# Review of a nanobody interface with a DUF1871 protein

The target was a DUF1871 domain-containing protein from Sphingomonadaceae. Its site was a largely helical surface that mixed nonpolar and charged side chains, and the binder was a 124-residue nanobody.

Target sequence: MSEDTSLQMVRIVLHWAWDPIGVRGVEEAADEYDMYAPQVLKMLKANTPAEQIAGYLTSVVRDRMELPVQPDRDNDVSRMLQQLIVTSQ

Starting binder sequence: EVQVVESGGGLVQPGGSLRLSCAASGFALSDGDIDIAWYRQAPGNQHERVAIIFLDGKTKYRDSVKGRFTISRDNAKNTGYLQMNSLKSEDTAVYYCATEFFDLWPTGELISYWGQGTQVTVSS

Computed backbone of the complex, before any changes:
């Protein structure tokens, strides 16, 4: 799987499955989380444990978005990311 | 040693412009996922983030500065910039540059290295 394809898959999961702001399906906000995808992909390629990927997602929600954290969502999204990217390799 | 140094502040009339610079040393801005953010703090207030530019070049702005401020980075010069146009009296503050990254082990905490600040005064 090319790095561009893997990055696009991460962007899709962040937009459709993660979406802490609630912009799912809003075309004008489709790139709202794109800046976080490169770090997530880097962690996936490094075989980072799901708990640490979830920690990053939770910290982004807290420190960049200033929203209440939802650790269960972030854990679920992290496991989904691992399944999709590892399966595609 | 990691250092961040701001420059370019000063006194300007309303409607004027200033360009702030943020010089990093002791590390490369292109290493890792390092973001550059500009914060400001007026007397008696808590500091607030006015702009951030991510490693991939995407930017986000505080609503009160959108359309007037432009953040940029030049990774080859290890420098970030904040172009401030159409300045208003409410923009008066000390402006701080911060280089920020998430420490992924063990919890992904945000780590920020701040400069000393540069004063921006908008006075009629």
């Amino acid at each position: 799987m090319s790095e561009d394809t893997s990055l696009q898959m991460v962007r899709i999961v962040l937009h459709w499955a993660w979406d802490p702001i609630g912009v799912r399906g809003v075309e004008e906000a489709a790139d709202e989380y794109d800046m976080y995808a490169p770090q997530v992909l880097k962690m996936l390629k490094a075989n980072t444990p799901a708990e640490q990927i979830a920690g990053y997602l939770t910290s982004v929600v807290r420190d960049r978005m200033e929203l209440p954290v939802q650790p269960d969502r972030d854990n679920d999204v992290s496991r989904m990311l691992q399944q999709l990217i590892v399966t595609s390799q | 040693e990691v250092q961040v140094v701001e420059s370019g502040g000063g006194l300007v009339q309303p409607g004027g412009s200033l360009r702030l610079s943020c010089a990093a040393s002791g590390f490369a801005l292109s290493d890792g996922d390092i973001d550059i953010a500009w914060y400001r703090q007026a007397p008696g207030n808590q500091h607030e983030r006015v702009a951030i530019i991510f490693l991939d070049g995407k930017t986000k702005y505080r609503d009160s500065v959108k359309g007037r401020f432009t953040i940029s980075r030049d990774n080859a010069k290890n420098t970030g910039y904040l172009q401030m146009n159409s300045l208003k009296s409410e923009d008066t503050a000390v402006y701080y540059c911060a280089t920020e990254f998430f420490d992924l082990w063990p919890t992904g905490e945000l780590i920020s290295y701040w400069g000393q600040g540069t004063q921006v005064t908008v006075s009629s």

Nothing here was measured: every structure and every effect on binding was predicted. Residue numbers run sequentially along each chain and follow no antibody scheme. Each candidate added one mutation to the current lead, the best design up to that point.

## Packing residues of CDR2 and CDR3

In models of the complex, the L104I variant bound about as favorably as the starting design, which remained the current lead. In CDR3, L104 had rested against target M43 and Y56, whereas isoleucine kept only the M43 contact. Rearranging a nonpolar side chain of the same size carried no clear cost.

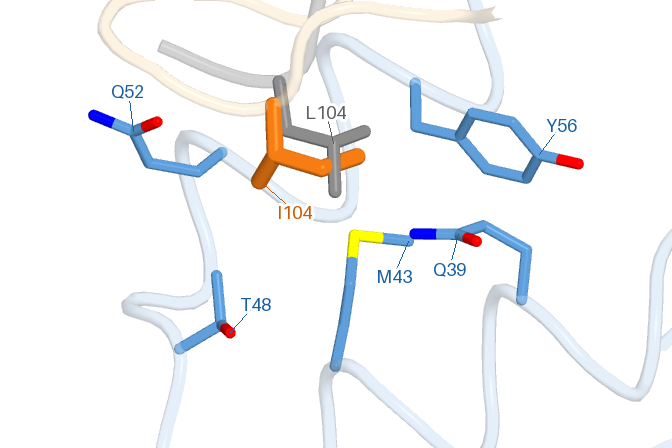
L104I near target M43 and Y56, with the old side chain in gray, the new one in orange and target residues in blue. Each close-up shows one of several predicted models, with close polar atoms joined by dashes; the discussion ignores those that don't recur across predictions.

With F54M in place, the binder was predicted to hold the target far more loosely. The CDR2 phenylalanine had lain against target M35 and Y36, and the methionine variant could not be placed reliably. A flexible chain may have been a poor substitute for a flat, rigid ring.

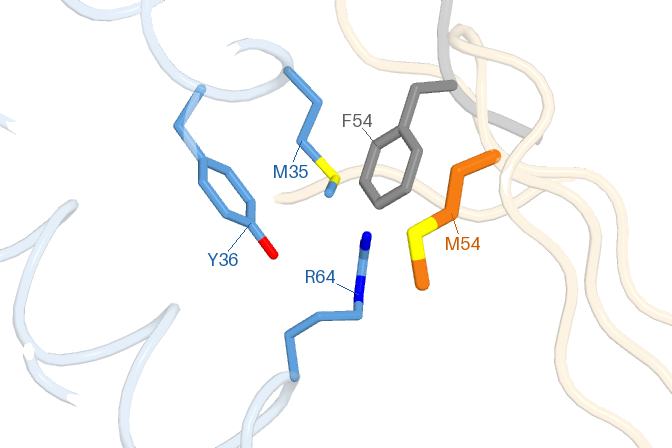
F54M beside target M35, Y36 and R64.

Adding F102Y was expected to make binding much weaker. F102 in CDR3 had sat among target Y56, S59, V60 and R64, and the variant gave no dependable pose. Tyrosine adds only a hydroxyl, which suggested that this spot lacked either room or a hydrogen-bond partner for it.

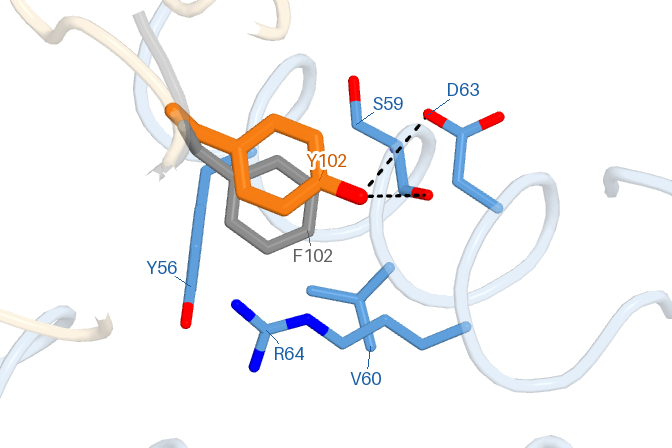
F102Y among target Y56, S59, V60 and R64.

P106N greatly improved predicted binding, and this candidate became the current lead. Both proline and asparagine only grazed target Q52, and the new contacts came from their CDR3 neighbors. Binder L104 gained a backbone hydrogen bond to target Q52, while binder W105 settled against target K42 and M43. Removing proline's backbone restraint probably let the loop fit more closely.

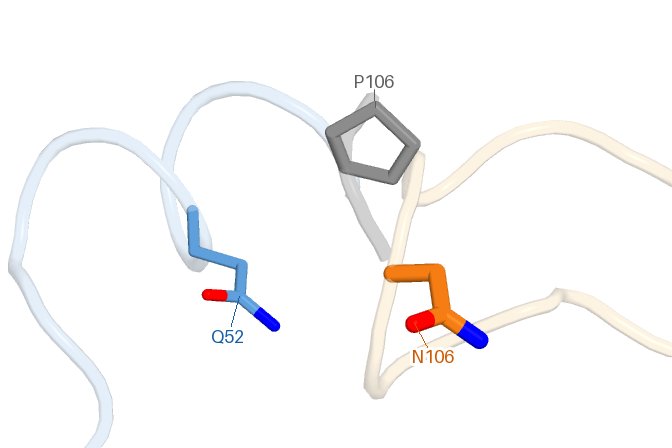
P106N next to target Q52.

Carrying F54N, the binder was predicted to bind far worse than the current lead, in which F54 touched target M35 and R64. Asparagine traded that packing for a hydrogen bond to the M35 backbone. Binder I52 and D56 picked up contacts with target M35 and P38, respectively, but binder R49 lost its hydrogen bond to the target R64 backbone, and binder W105 left target K42 and M43. The polar contact apparently could not replace the ring.

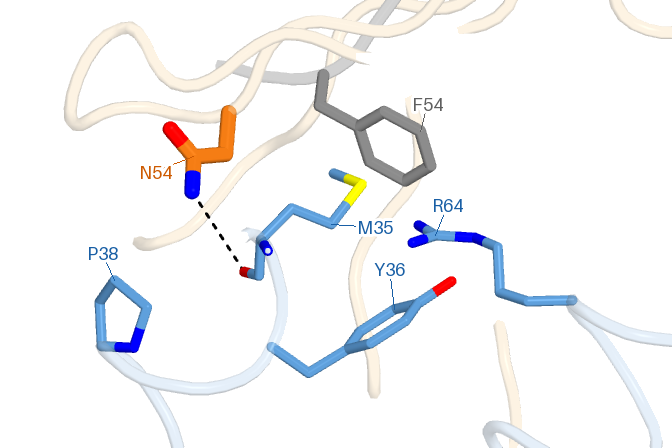
F54N with target M35, Y36, P38 and R64.

In the models, the G108R variant bound far less favorably than the current lead. G108 in CDR3 had made a backbone hydrogen bond to target S59, and no reliable arrangement emerged with arginine. So close an approach of the backbone may have left little space for a side chain.

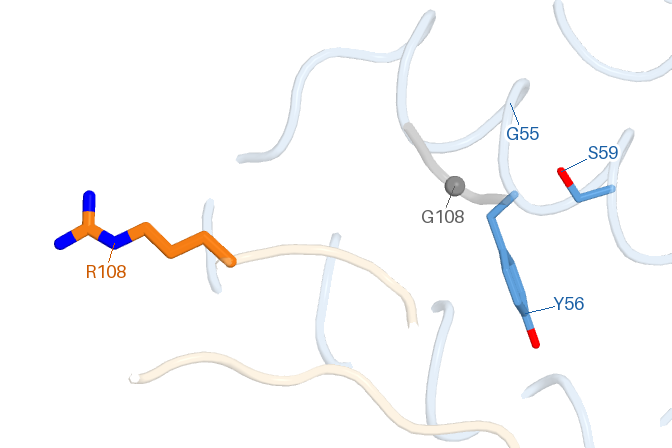
G108R, laid onto the earlier design's pose, near target G55, Y56 and S59.

With F54V introduced, the binder was predicted to bind more loosely. Valine kept the ring's contact with target M35 but not with target R64, and binder L110 also lost its packing against R64. A small nonpolar group seemed to cover only part of the surface that phenylalanine had spanned.

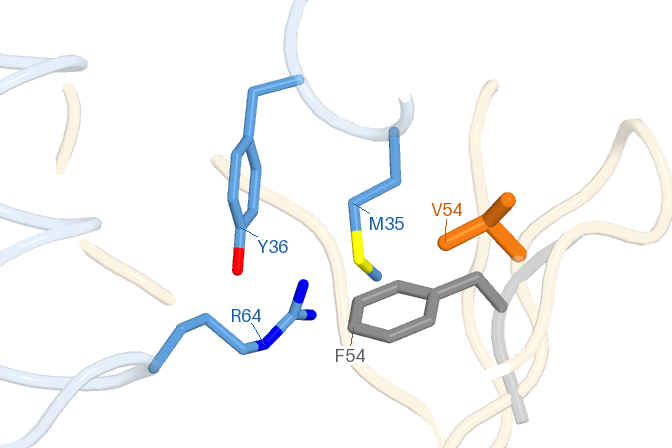
F54V beside target M35, Y36 and R64.

## The CDR2 face and the target's charged residues

Adding D56N was expected to tighten binding, and the mutation joined P106N in the current lead. Binder D56 had only brushed target M35, whereas asparagine packed against it, and binder F54 regained contact with target Y36. Removing a negative charge near target D34 plausibly allowed CDR2 to settle on this acidic stretch of helix.

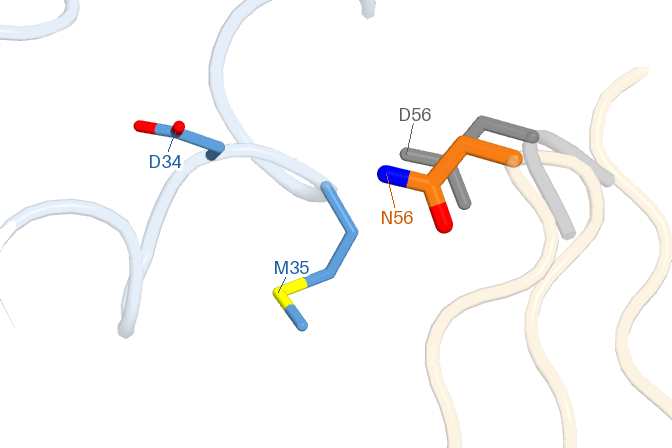
D56N next to target D34 and M35.

I52F sharply weakened predicted binding. Both side chains lay against target R64, but with phenylalanine, binder R49 lost its hydrogen bond to the R64 backbone. Binder E100 also stopped packing on R64, and binder N56 left target M35. A new salt bridge from R49 to target E66 did not compensate, and the larger ring probably crowded its neighbors.

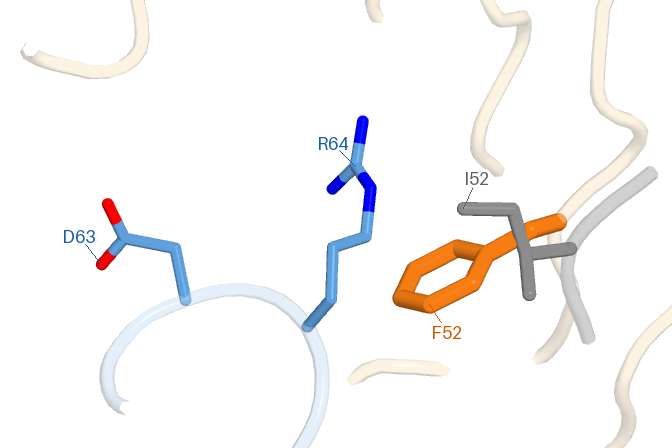
I52F beside target D63 and R64.

Carrying K60Y, the binder was computed to bind far worse than the current lead. Binder K60 had formed a salt bridge with target E32, whereas tyrosine lay against target E28 and A29 in a different binding pose. A neutral ring could not reproduce the charge pair, which may have helped orient the nanobody.

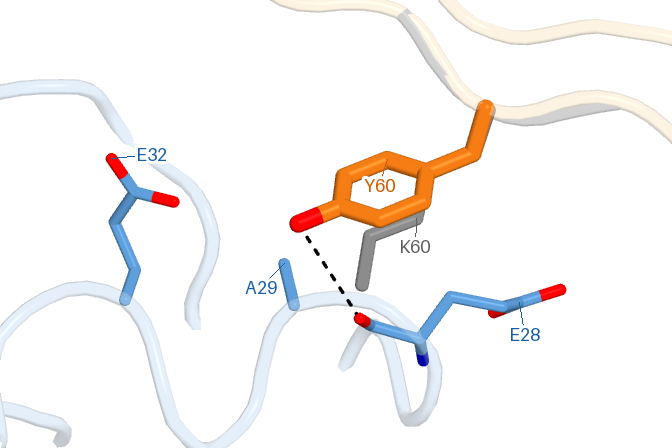
K60Y near target E28, A29 and E32, with the old binder laid onto the new pose.

When the complex was modelled, the K58R variant bound far less favorably than the current lead. Binder K58 had packed against target D31 and M35 and formed a salt bridge with D31. Arginine preserved the charge yet gave no trustworthy pose, so its broader head group may not have fitted where lysine did.

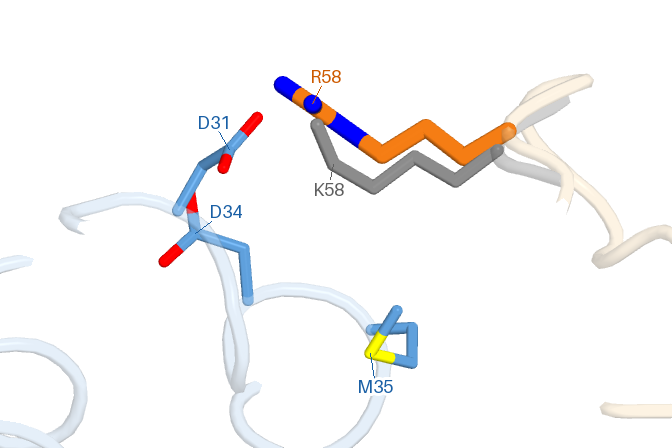
K58R, laid onto the earlier design's pose, near target D31, D34 and M35.

## CDR3 and CDR1 against the target helices

With F102V in place, the binder was expected to hold the target far more loosely. The ring had reached target Y56, S59, V60 and R64 together, and the valine variant could not be positioned with confidence. Taken with F102Y, this pointed to a site closely matched to phenylalanine in size and polarity.

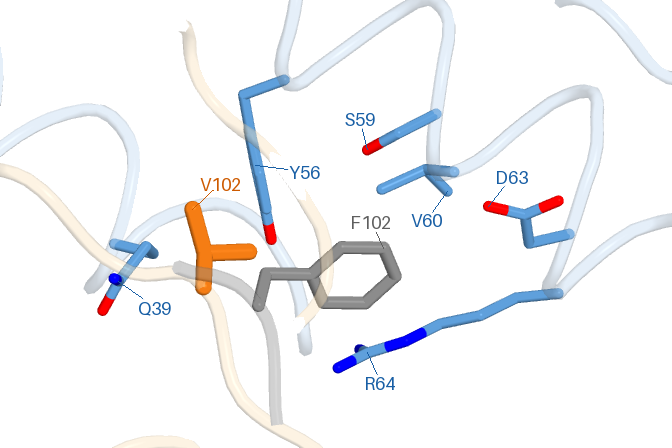
F102V among target Y56, S59, V60 and R64.

Adding W105E was predicted to make binding weaker. The CDR3 tryptophan had covered target K42, M43 and A46 and made a backbone hydrogen bond to target Q52, whereas glutamate merely skimmed Q52. No salt bridge formed with K42, suggesting that this patch favored broad packing over an opposite charge.

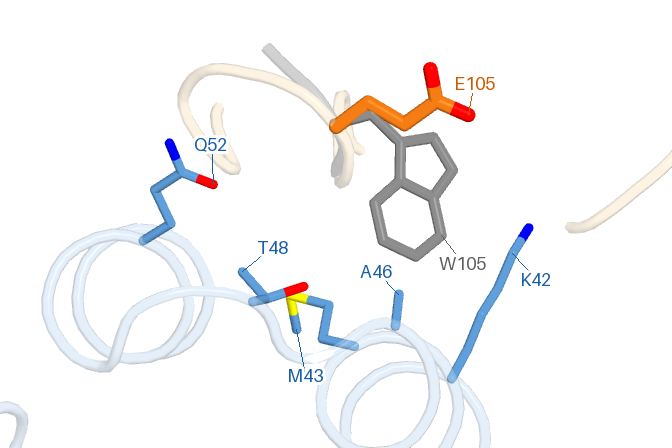
W105E with target K42, M43, A46 and Q52.

G108P greatly weakened modelled binding. Proline touched target G55 and Y56 but gave up glycine's backbone hydrogen bond to target S59. Farther away, binder R49 lost a hydrogen bond to the target D63 backbone, and binder F54 and E100 lost packing on target Y36 and R64, respectively. Proline lacks a backbone NH, but arginine had also fared badly, so glycine's small size or flexibility probably mattered too.

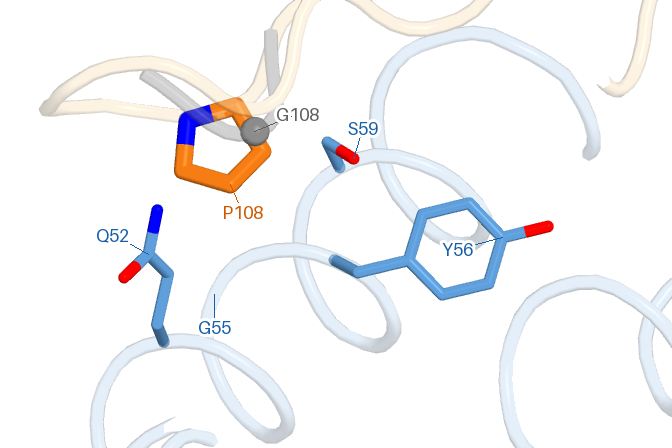
G108P near target G55, Y56 and S59.

Carrying D33S, the binder was predicted to bind much like the current lead, and the mutation was not kept. In CDR1, serine retained aspartate's packing against target Q39 and added a hydrogen bond to it. That bond brought no evident benefit, perhaps because it only replaced one made with water.

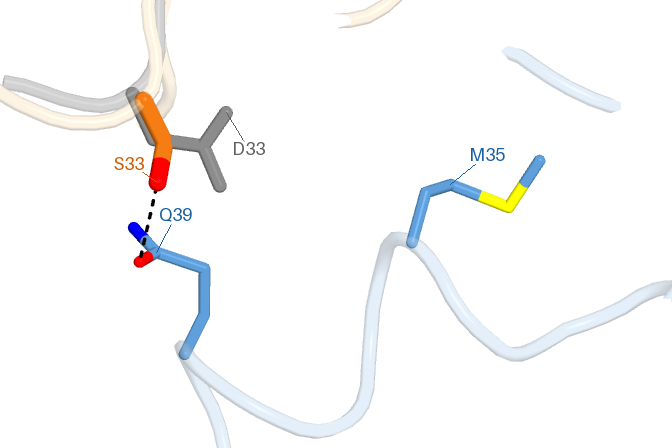
D33S beside target M35 and Q39.

In models built on the current lead, now containing P106N/D56N, the L104I variant bound more favorably and was carried forward. Leucine and isoleucine both packed against target Q39, M43 and Y56 and made a backbone hydrogen bond to target Q52, so the contacts did not explain the gain. The same mutation had been neutral in the starting design, and the altered seating of CDR3 may have suited isoleucine's shape better.

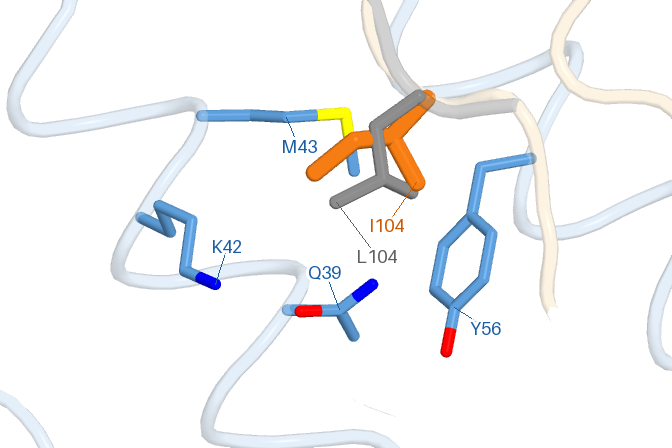
L104I among target Q39, K42, M43 and Y56.

With D35K introduced, the binder was predicted to bind far more loosely. D35 in CDR1 had formed a salt bridge with target R64. The variant took a different pose, in which lysine hydrogen-bonded to the backbone of target G22 and touched target V26. Reversing the charge probably turned attraction to R64 into repulsion.

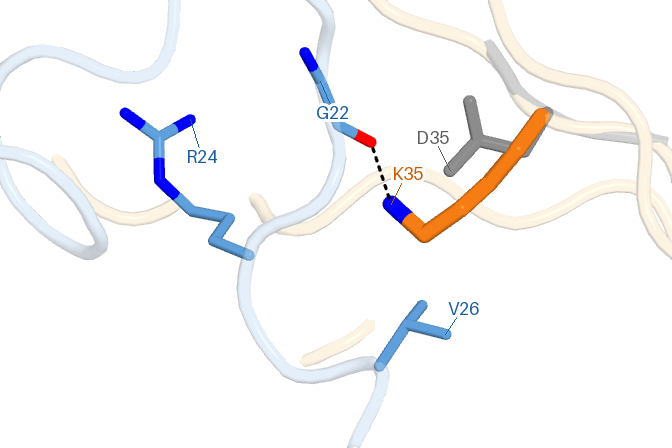
D35K near target G22, R24 and V26, with the old binder laid onto the new pose.

## The interface as a whole

The best design in the series carried D56N/L104I/P106N. It was predicted to bind far better than the start, and its interface was modelled with confidence.

Final binder sequence: EVQVVESGGGLVQPGGSLRLSCAASGFALSDGDIDIAWYRQAPGNQHERVAIIFLNGKTKYRDSVKGRFTISRDNAKNTGYLQMNSLKSEDTAVYYCATEFFDIWNTGELISYWGQGTQVTVSS

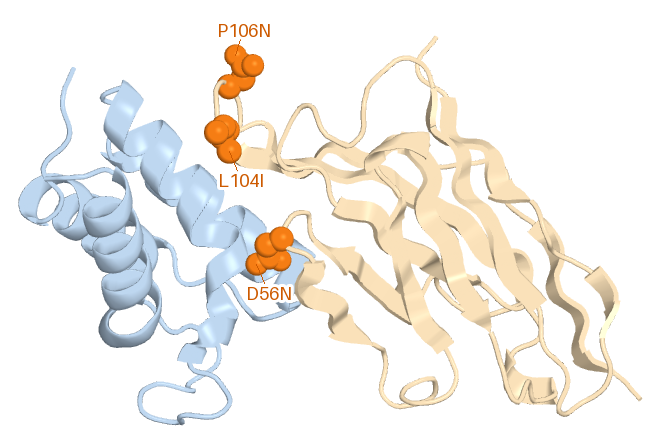
The final complex, with the target in pale blue, the binder in pale orange and the D56N/L104I/P106N side chains as orange spheres.

The predictions favored three aromatic anchors on the binder: F54 against target M35, Y36 and R64, F102 among target Y56, S59, V60 and R64, and W105 over target K42, M43 and A46. Isoleucine suited binder position 52 and, alongside the other retained mutations, position 104.

They also favored matched charges, with binder D35 and E100 paired to target R64, and binder K58 and K60 paired to target D31 and E32. E100 was never varied, so its role rested on contacts alone. Among the binder's other loop positions, the models preferred neutral asparagine to aspartate at 56, asparagine to proline at 106, and glycine at 108, while 33 accepted either aspartate or serine.

The predictions argued against replacing the binder's aromatic anchors, adding bulk at 52 or 108, and removing or reversing the paired charges at 60 and 35. Even the conservative mutations F102Y and K58R were strongly disfavored, so this surface appeared to select for side-chain shape as well as chemical class.